Antibody substitutions against a bacterial acylphosphatase

A tyrosine sits on a loop of our target, bacterial acylphosphatase, offering both an aromatic ring and a hydroxyl group. We approach it and the nearby helices with an antibody Fv.

Target: MRSVKLKIYGKVQGVYFRVHTQENARQLSLNGYVKNCPDGTVEALAEGDDKNVEAFIEWCRKGPIEASVLRVDIHESTVKNYSGFAILRD

Starting design: VH: QVQLVQSGAEVKKPGASVKVSCKASGYTSTNPYINWVRQAPGQGLEWMGWIDVDDGETNYAQKVQGRVTMTADTSTSTAYMDLRSLRSDDTAVYYCARLEDNPERGTYIGMAVWGQGTTVTVSS VL: DIVMTQTPLSLSVTPGQPASISCKSSQSLVYFFGRTYLYWYLQKPGQPPQLLIYEASKRFSGVPDRFSGSGSGTDFTLKISRVEAEDVGIYYCMQDIKSPHTFGQGTKVEIK

Backbone model:
């Protein structure tokens, strides 16, 4: 059981990033969230099985095809037991 | 049953603007993405862009970039597509379509709910 | 832009006979976990398009099982096992893996 918080830099908004992130997380049975940040980045939190969290990180390094991911900052987090994987909208 | 009801037909002159509305009625879908697709007479379908009606995030087709603005009013469950600087080749039926969630896979299915279409005629 | 090429562009079918429509994309429509971003729509005369198939092979709710989709990567096929009068219209393949989302040219299906 692992939890990570990601900050995703690049051309990552307006490219269906959050939709594909939610899809990927749900396919991997991960809980958490994804949101657009005011600074143009995407933030994601994913918690679940260690191997599936690793797979999720690797997907985020690529993103959807029309995204250009320049950097992913990864921070280990404590498990908070999120219910499902949600897109957060302000 | 969700329905998308669009505004009525419009006749415009070149250089004018048109604003087409797309209102959700009946049982509403939870998916916030509205796509706009147009079809010129006798021609195929052309995607114009999408809007996330909950936060206003948009993606416009390059062909209409700079002339189109998509907006939404959550209080009325209505999306809008504003096309400016109209030309005769903008004559088309304009459709709105909503994505539908796939609860089984946690993804979306595709453009499952379509409006009836709005005919926009641009003529001098 | 991803070009979607349909063949044939027109077909006339005797009722009860099969029909097959090909769609070829200029780039792969498959991404992570094998999901294929390929859709089939039917536009009946005077109506908006309606979704038939998503993820290349999955029937949308309420679509008869005489419709089937297949294919992978860049080559896709829609089959109608027994064409009925209500199946007339223009069939479009479509991708949404990359903006702009693009449709094929359409295949008009008519009854002889």
């Amino acid at each position: 059981m692992r939890s990570v918080k990601l900050k995703i830099y690049g051309k990552v908004q307006g490219v269906y990033f959050r939709v594909h992130t939610q899809e990927n997380a749900r396919q991997l049975s991960l809980n958490g969230y994804v949101k657009n940040c005011p600074d143009g980045t995407v933030e994601a939190l994913a918690e679940g099985d260690d191997k599936n969290v690793e797979a999720f990180i690797e997907w985020c390094r690529k993103g959807p095809i029309e995204a250009s991911v320049l950097r992913v900052d990864i921070h280990e987090s404590t498990v908070k037991n999120y219910s499902g994987f949600a897109i957060l909208r302000d | 049953q969700v329905q998308l009801v669009q505004s009525g037909a419009e006749v415009k002159k070149p250089g004018a603007s048109v604003k087409v509305s797309c209102k959700a009625s009946g049982y509403t879908s939870t998916n916030p993405y509205i796509n706009w697709v147009r079809q010129a007479p006798g021609q195929g379908l052309e995607w114009m862009g999408w809007i996330d009606v909950d936060d206003g995030e948009t993606n416009y087709a390059q062909k209409v970039q700079g002339r189109v603005t998509m907006t939404a009013d959550t209080s009325t469950s209505t999306a809008y597509m504003d096309l400016r600087s109209l030309r005769s080749d903008d004559t088309a039926v304009y459709y709105c379509a909503r994505l539908e969630d796939n609860p089984e896979r946690g993804t979306y299915i595709g453009m499952a709910v379509w409006g009836q279409g709005t005919t926009v005629t641009v003529s001098s | 832009d991803i070009v979607m090429t349909q063949t044939p562009l027109s077909l006339s079918v005797t009722p009860g006979q099969p029909a097959s429509i090909s769609c070829k994309s200029s780039q792969s429509l498959v991404y992570f976990f094998g999901r294929t971003y390929l859709y089939w729509y039917l536009q009946k005369p005077g109506q908006p398009p309606q979704l038939l198939i998503y993820e290349a092979s999955k029937r949308f709710s309420g679509v008869p099982d005489r419709f089937s989709g297949s294919g992978s990567g860049t080559d896709f096929t829609l089959k109608i096992s027994r064409v009925e009068a209500e199946d007339v219209g223009i069939y479009y393949c479509m991708q949404d893996i990359k903006s702009p989302h693009t449709f094929g040219q359409g295949t008009k299906v008519e009854i002889k």

HC and LC mark the antibody's heavy and light chains, and numbering runs sequentially along each chain. Every structure and outcome here is computed, with no experimental confirmation. We compare each variant with the parent, the best design so far.

Problem: Would the HC Y33→R variant, in CDR-H1, be predicted to bind less well than the parent?

Solution: Yes, far less well. The tyrosine lies against target Y16 and V19, while the arginine variant cannot be placed reliably. A flexible cation probably suits this nonpolar patch poorly, especially near target R18 and R89.

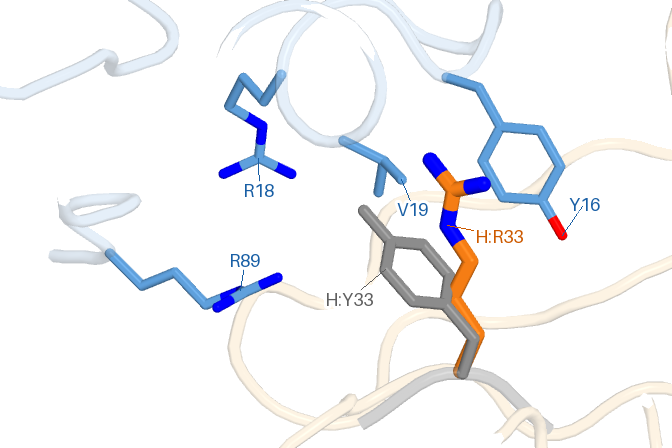
HC Y33→R, overlaid on the parent's pose near target Y16, R18, V19 and R89, with the old side chain gray, the new one orange and target residues blue. Throughout, dashed lines are the polar contacts of just the one model drawn; the discussion ignores those that don't recur across predictions.

Problem: Is LC S99→L, in CDR-L3, predicted to be worse at binding than the parent?

Solution: Yes, worse. Serine hydrogen-bonds to target E66 through side chain and backbone. Leucine rests against target V15 and E66 without those bonds, and the packing apparently does not repay their loss in this setting.

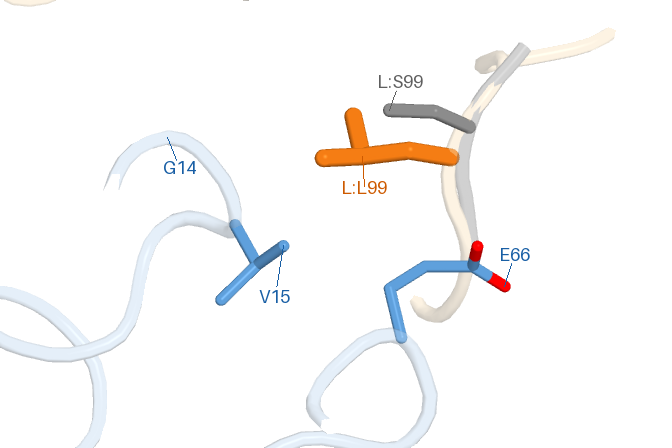
LC S99→L beside target G14, V15 and E66.

Problem: True or false: HC G106→F, in CDR-H3, is predicted to bind less tightly than the parent.

Solution: True, less tightly. Glycine only grazes target Q22, E23 and R26, whereas phenylalanine leans on R26. That added contact does not explain the decline; perhaps the loop needs glycine's backbone freedom.

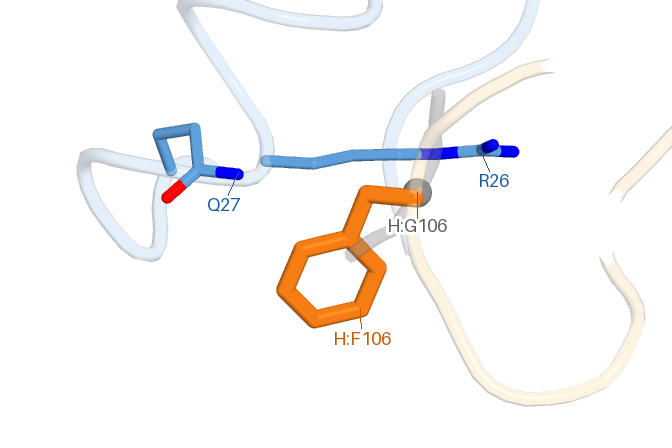
HC G106→F beside target R26 and Q27.

Problem: How should HC E57→L, in CDR-H2, rank against the parent in predicted binding?

Solution: Far below it. Glutamate forms a salt bridge with target R18 and hydrogen-bonds to target N36 and the G14 backbone. A leucine side chain can do none of this, which may be why no dependable pose emerges.

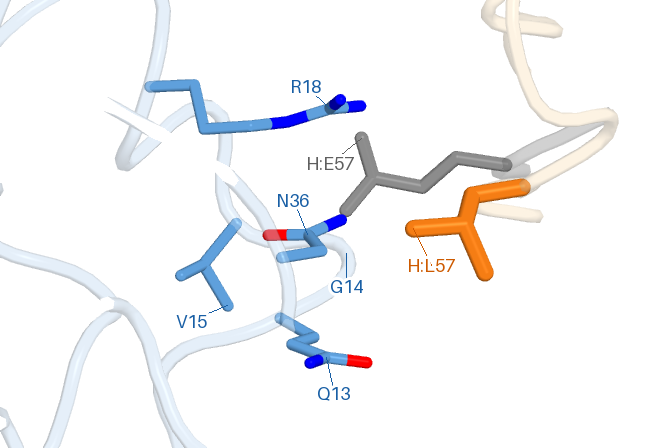
HC E57→L, overlaid on the parent's pose near target G14, R18 and N36.

Problem: Before we order HC W50→T with HC E57→M, both in CDR-H2, is the pair expected to hurt binding?

Solution: Yes, predicted binding suffers badly, and the pose is uncertain. Threonine removes the large ring lying against target G14 and Y16, while methionine removes the charge facing target R18. We cannot divide the blame between them.

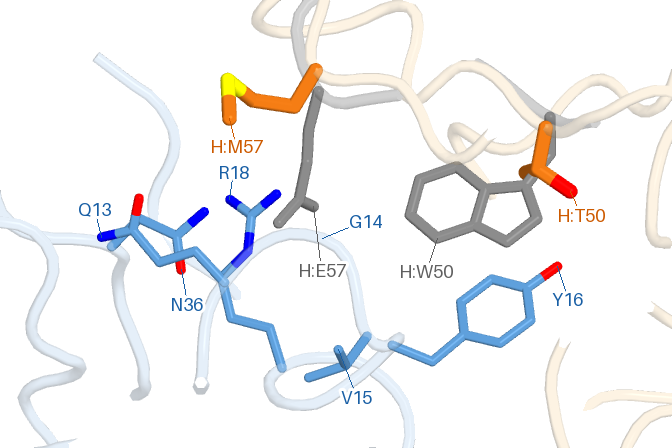
HC W50→T and HC E57→M, overlaid on the parent's pose near target G14, Y16, R18 and N36.

Problem: Is the predicted effect of HC W50→D with LC S99→L on affinity positive, negative or null?

Solution: Positive, and this variant becomes the parent. Where tryptophan only packed, aspartate both touches target Y16 and hydrogen-bonds to it. The leucine now meets Y16 too and retains the backbone bond to target E66. Elsewhere, HC D54 gains a salt bridge to target R89.

Since the leucine alone did worse, the smaller, polar residue at HC 50 may let Y16 settle between the chains. The aspartate is not tested alone, so the gain belongs to the pair.

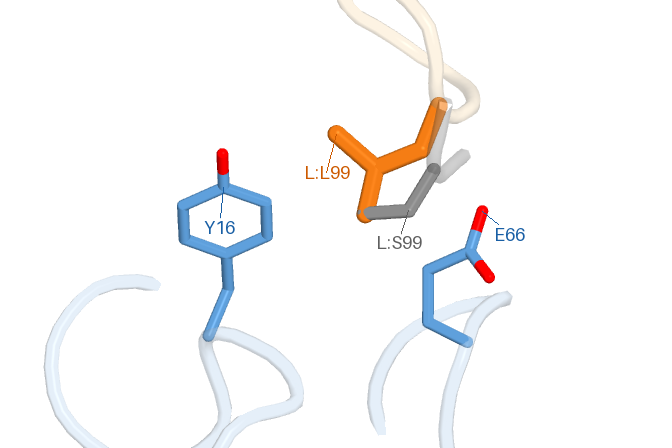
LC S99→L beside target Y16 and E66.

Problem: Would HC D55→L in CDR-H2, together with HC G106→R, be predicted to bind less well than the parent?

Solution: Yes, far less well, with no trustworthy pose. In the parent, HC D55 pairs with target R18 and R89, and the HC G106 backbone hydrogen-bonds to target R26. Removing the acid or setting a cation beside R26 could each be costly.

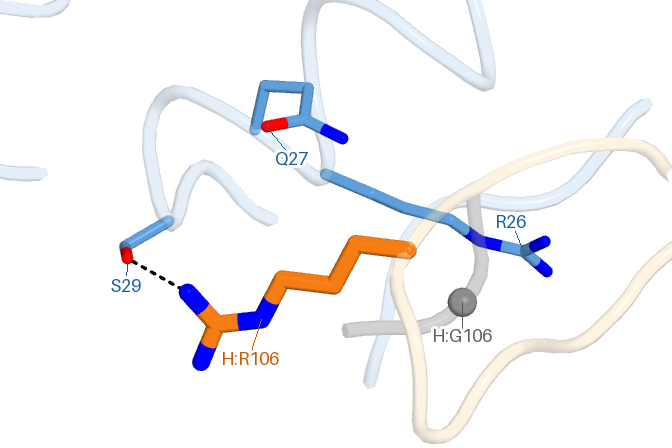
HC G106→R near target R26, Q27 and S29.

Problem: Is LC I97→L, in CDR-L3, predicted to be worse at binding than the parent?

Solution: No, it is better, and we keep it. Isoleucine scarcely reaches target I65 in the parent, but leucine packs against it. Moving the branch farther from the backbone seems to give a closer hydrophobic fit.

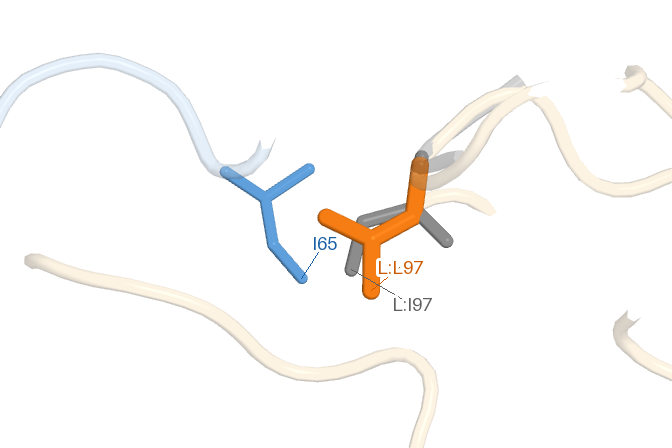
LC I97→L beside target I65.

Problem: True or false: on this updated parent, HC E57→L is predicted to bind less tightly.

Solution: True, much less tightly. Leucine settles against target Q13 and G14 but gives up the salt bridge to target R18. HC D55 also loses its bridge to R18, and HC D52 its bridge to target R89. New hydrogen bonds elsewhere apparently cannot compensate for the disrupted charge network.

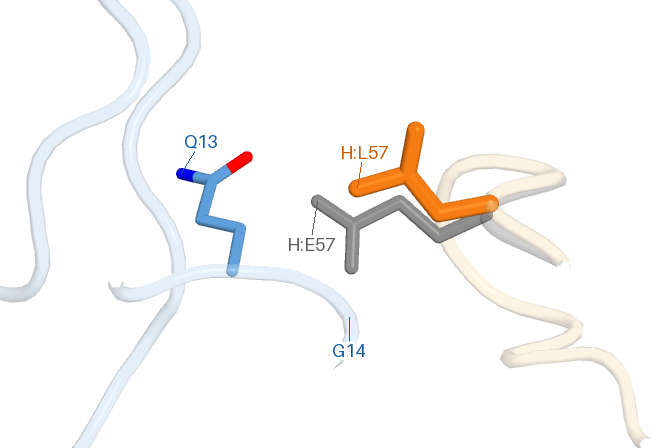
HC E57→L beside target Q13 and G14, with the parent overlaid on the variant's pose.

Problem: How should HC E57→I with LC H101→G, in CDR-L3, rank against the parent in predicted binding?

Solution: Far below it, and its placement is unresolved. Isoleucine cannot pair with target R18, and glycine removes a histidine that only brushes target Y16. Earlier results make the missing glutamate the likelier cause, though this pair cannot establish that.

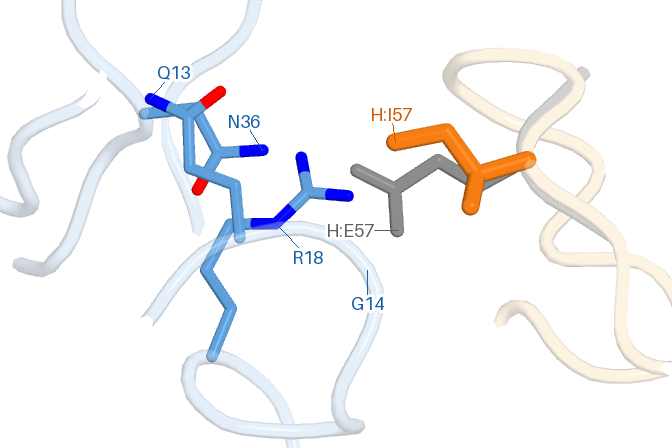
HC E57→I, overlaid on the parent's pose near target Q13, G14, R18 and N36.

Problem: Before we order LC F33→L, in CDR-L1, is it expected to hurt binding?

Solution: No, it is predicted to help, and it joins the parent. Phenylalanine spans target N24, L28, A55 and W59, while leucine sits against target Q27 and L28. LC F32 now reaches target N24, though it loses K62, and LC Y37 gains packing against target H20. The smaller side chain may let the whole loop seat better.

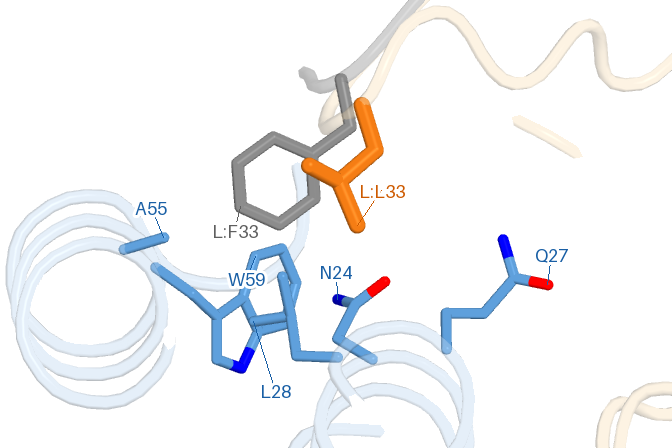
LC F33→L among target N24, Q27, L28, A55 and W59.

Problem: With LC L33 in place, is the predicted effect of HC E57→L on affinity positive, negative or null?

Solution: Strongly negative. Leucine again lies against target Q13 and G14, forfeiting the salt bridge to R18 and the hydrogen bonds to N36 and the G14 backbone. HC D52 and D55 lose the same bridges as before, suggesting that the glutamate helps position its neighbours.

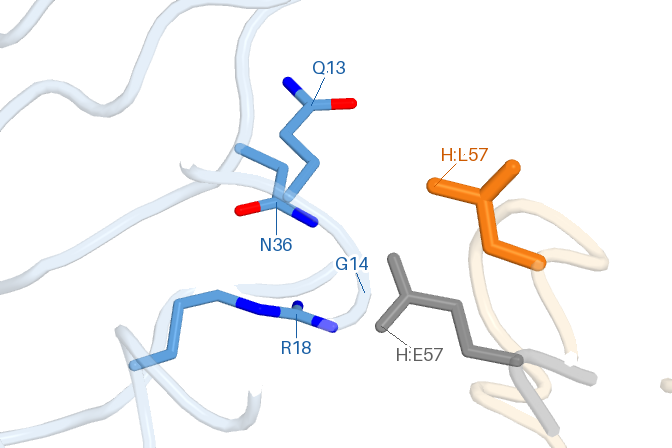
HC E57→L near target Q13, G14, R18 and N36.

Problem: Would LC H101→W be predicted to bind less well than the parent?

Solution: No, about as well, so the parent stays. The larger ring makes fuller contact with target Y16 than histidine does, but LC Y37 loses its packing against target H20. The changes may cancel.

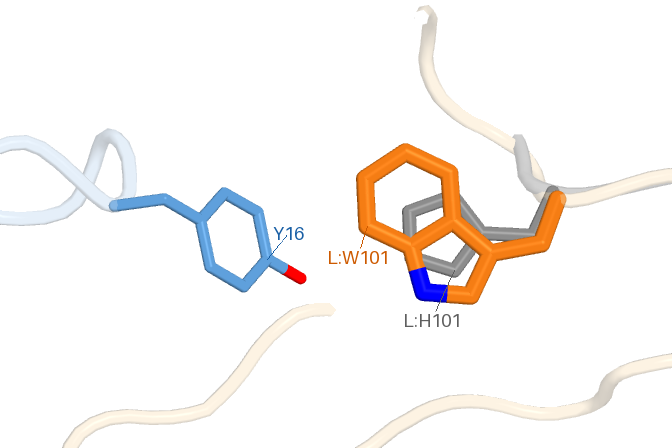
LC H101→W beside target Y16.

Problem: Is HC P32→F with HC Y33→L, both in CDR-H1, predicted to be worse at binding than the parent?

Solution: Yes, far worse. Proline nestles against target V19 and R89, whereas phenylalanine finds no lasting contact. Leucine keeps the tyrosine's contact with target Y16 but loses V19, and HC N59 no longer hydrogen-bonds to Y16. Together the substitutions seem to spoil the fit around V19.

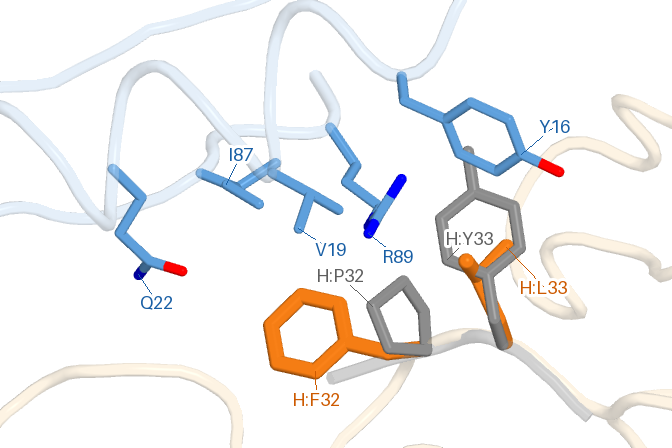
HC P32→F and HC Y33→L near target Y16, V19 and R89.

Problem: True or false: HC D55→Y with LC L99→T is predicted to bind less tightly than the parent.

Solution: True, less tightly. Tyrosine trades the salt bridges with target R18 and R89 for packing, plus hydrogen bonds to the target backbone at L88 and R89. HC D52 also loses its bridge to R89. Threonine preserves the leucine's contacts and adds a hydrogen bond to target E66. Lost charge pairing is the plausible cost, though neither substitution is isolated.

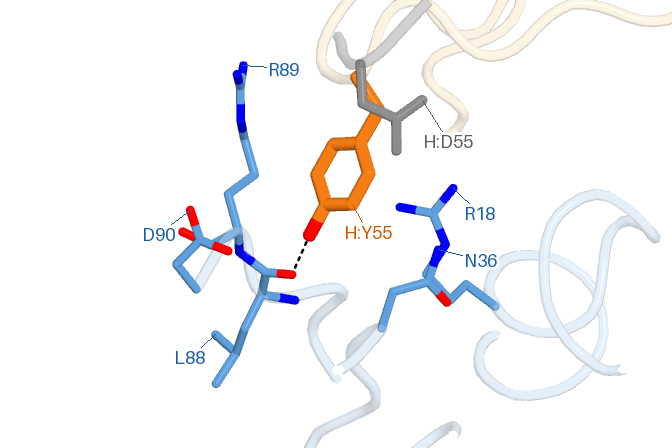
HC D55→Y beside target R18, L88 and R89.

Problem: How should HC D54→F in CDR-H2, with LC F32→Y in CDR-L1, rank against the parent in predicted binding?

Solution: Below it. The new phenylalanine still touches target R89 but cannot form the aspartate's salt bridge. The tyrosine keeps target W59 and loses N24, while LC L33 and Y37 slip off target L28 and H20, respectively. Either substitution could be responsible.

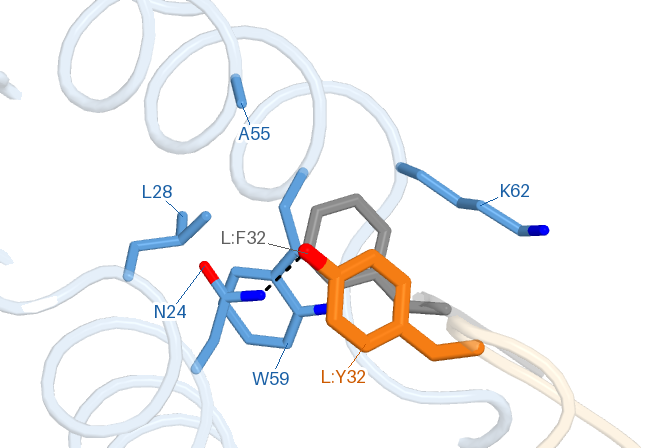
LC F32→Y near target N24, L28, W59 and K62.

The best design overall carries HC W50→D and LC F33→L, I97→L and S99→L. It is predicted to bind far better than the start, with a confidently modelled interface.

Final design: VH: QVQLVQSGAEVKKPGASVKVSCKASGYTSTNPYINWVRQAPGQGLEWMGDIDVDDGETNYAQKVQGRVTMTADTSTSTAYMDLRSLRSDDTAVYYCARLEDNPERGTYIGMAVWGQGTTVTVSS VL: DIVMTQTPLSLSVTPGQPASISCKSSQSLVYFLGRTYLYWYLQKPGQPPQLLIYEASKRFSGVPDRFSGSGSGTDFTLKISRVEAEDVGIYYCMQDLKLPHTFGQGTKVEIK

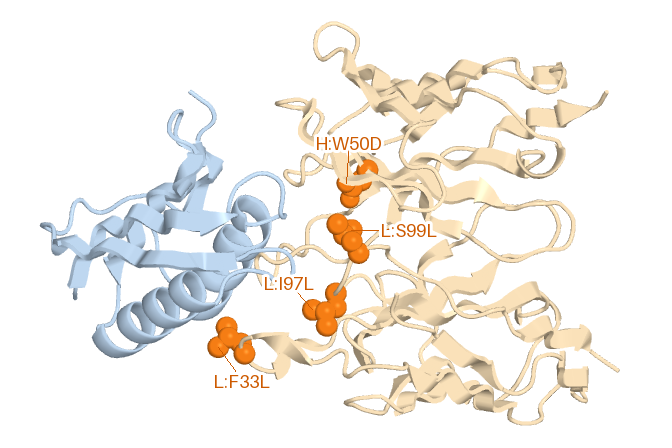
The final complex, with the target pale blue, the binder pale orange and side chains that differ from the start as orange spheres.

What, then, does this target want? The predictions favor acids at HC 52, 54, 55 and 57, facing target R18 and R89. The evidence is firmest for HC E57, where leucine does far worse on every parent tried. Around target Y16 and V19, they favor keeping HC P32 and Y33, and pairing a hydrogen-bonding aspartate at HC 50 with leucine at LC 99.

They also favor leucine at LC 97 against target I65 and at LC 33 against target Q27 and L28, alongside the existing aromatics at LC 31 and 32 near target W59. They argue against arginine at HC 33, bulk in place of HC G106, and trading the CDR-H2 acids for hydrophobic or aromatic side chains, even when those appear to pack well.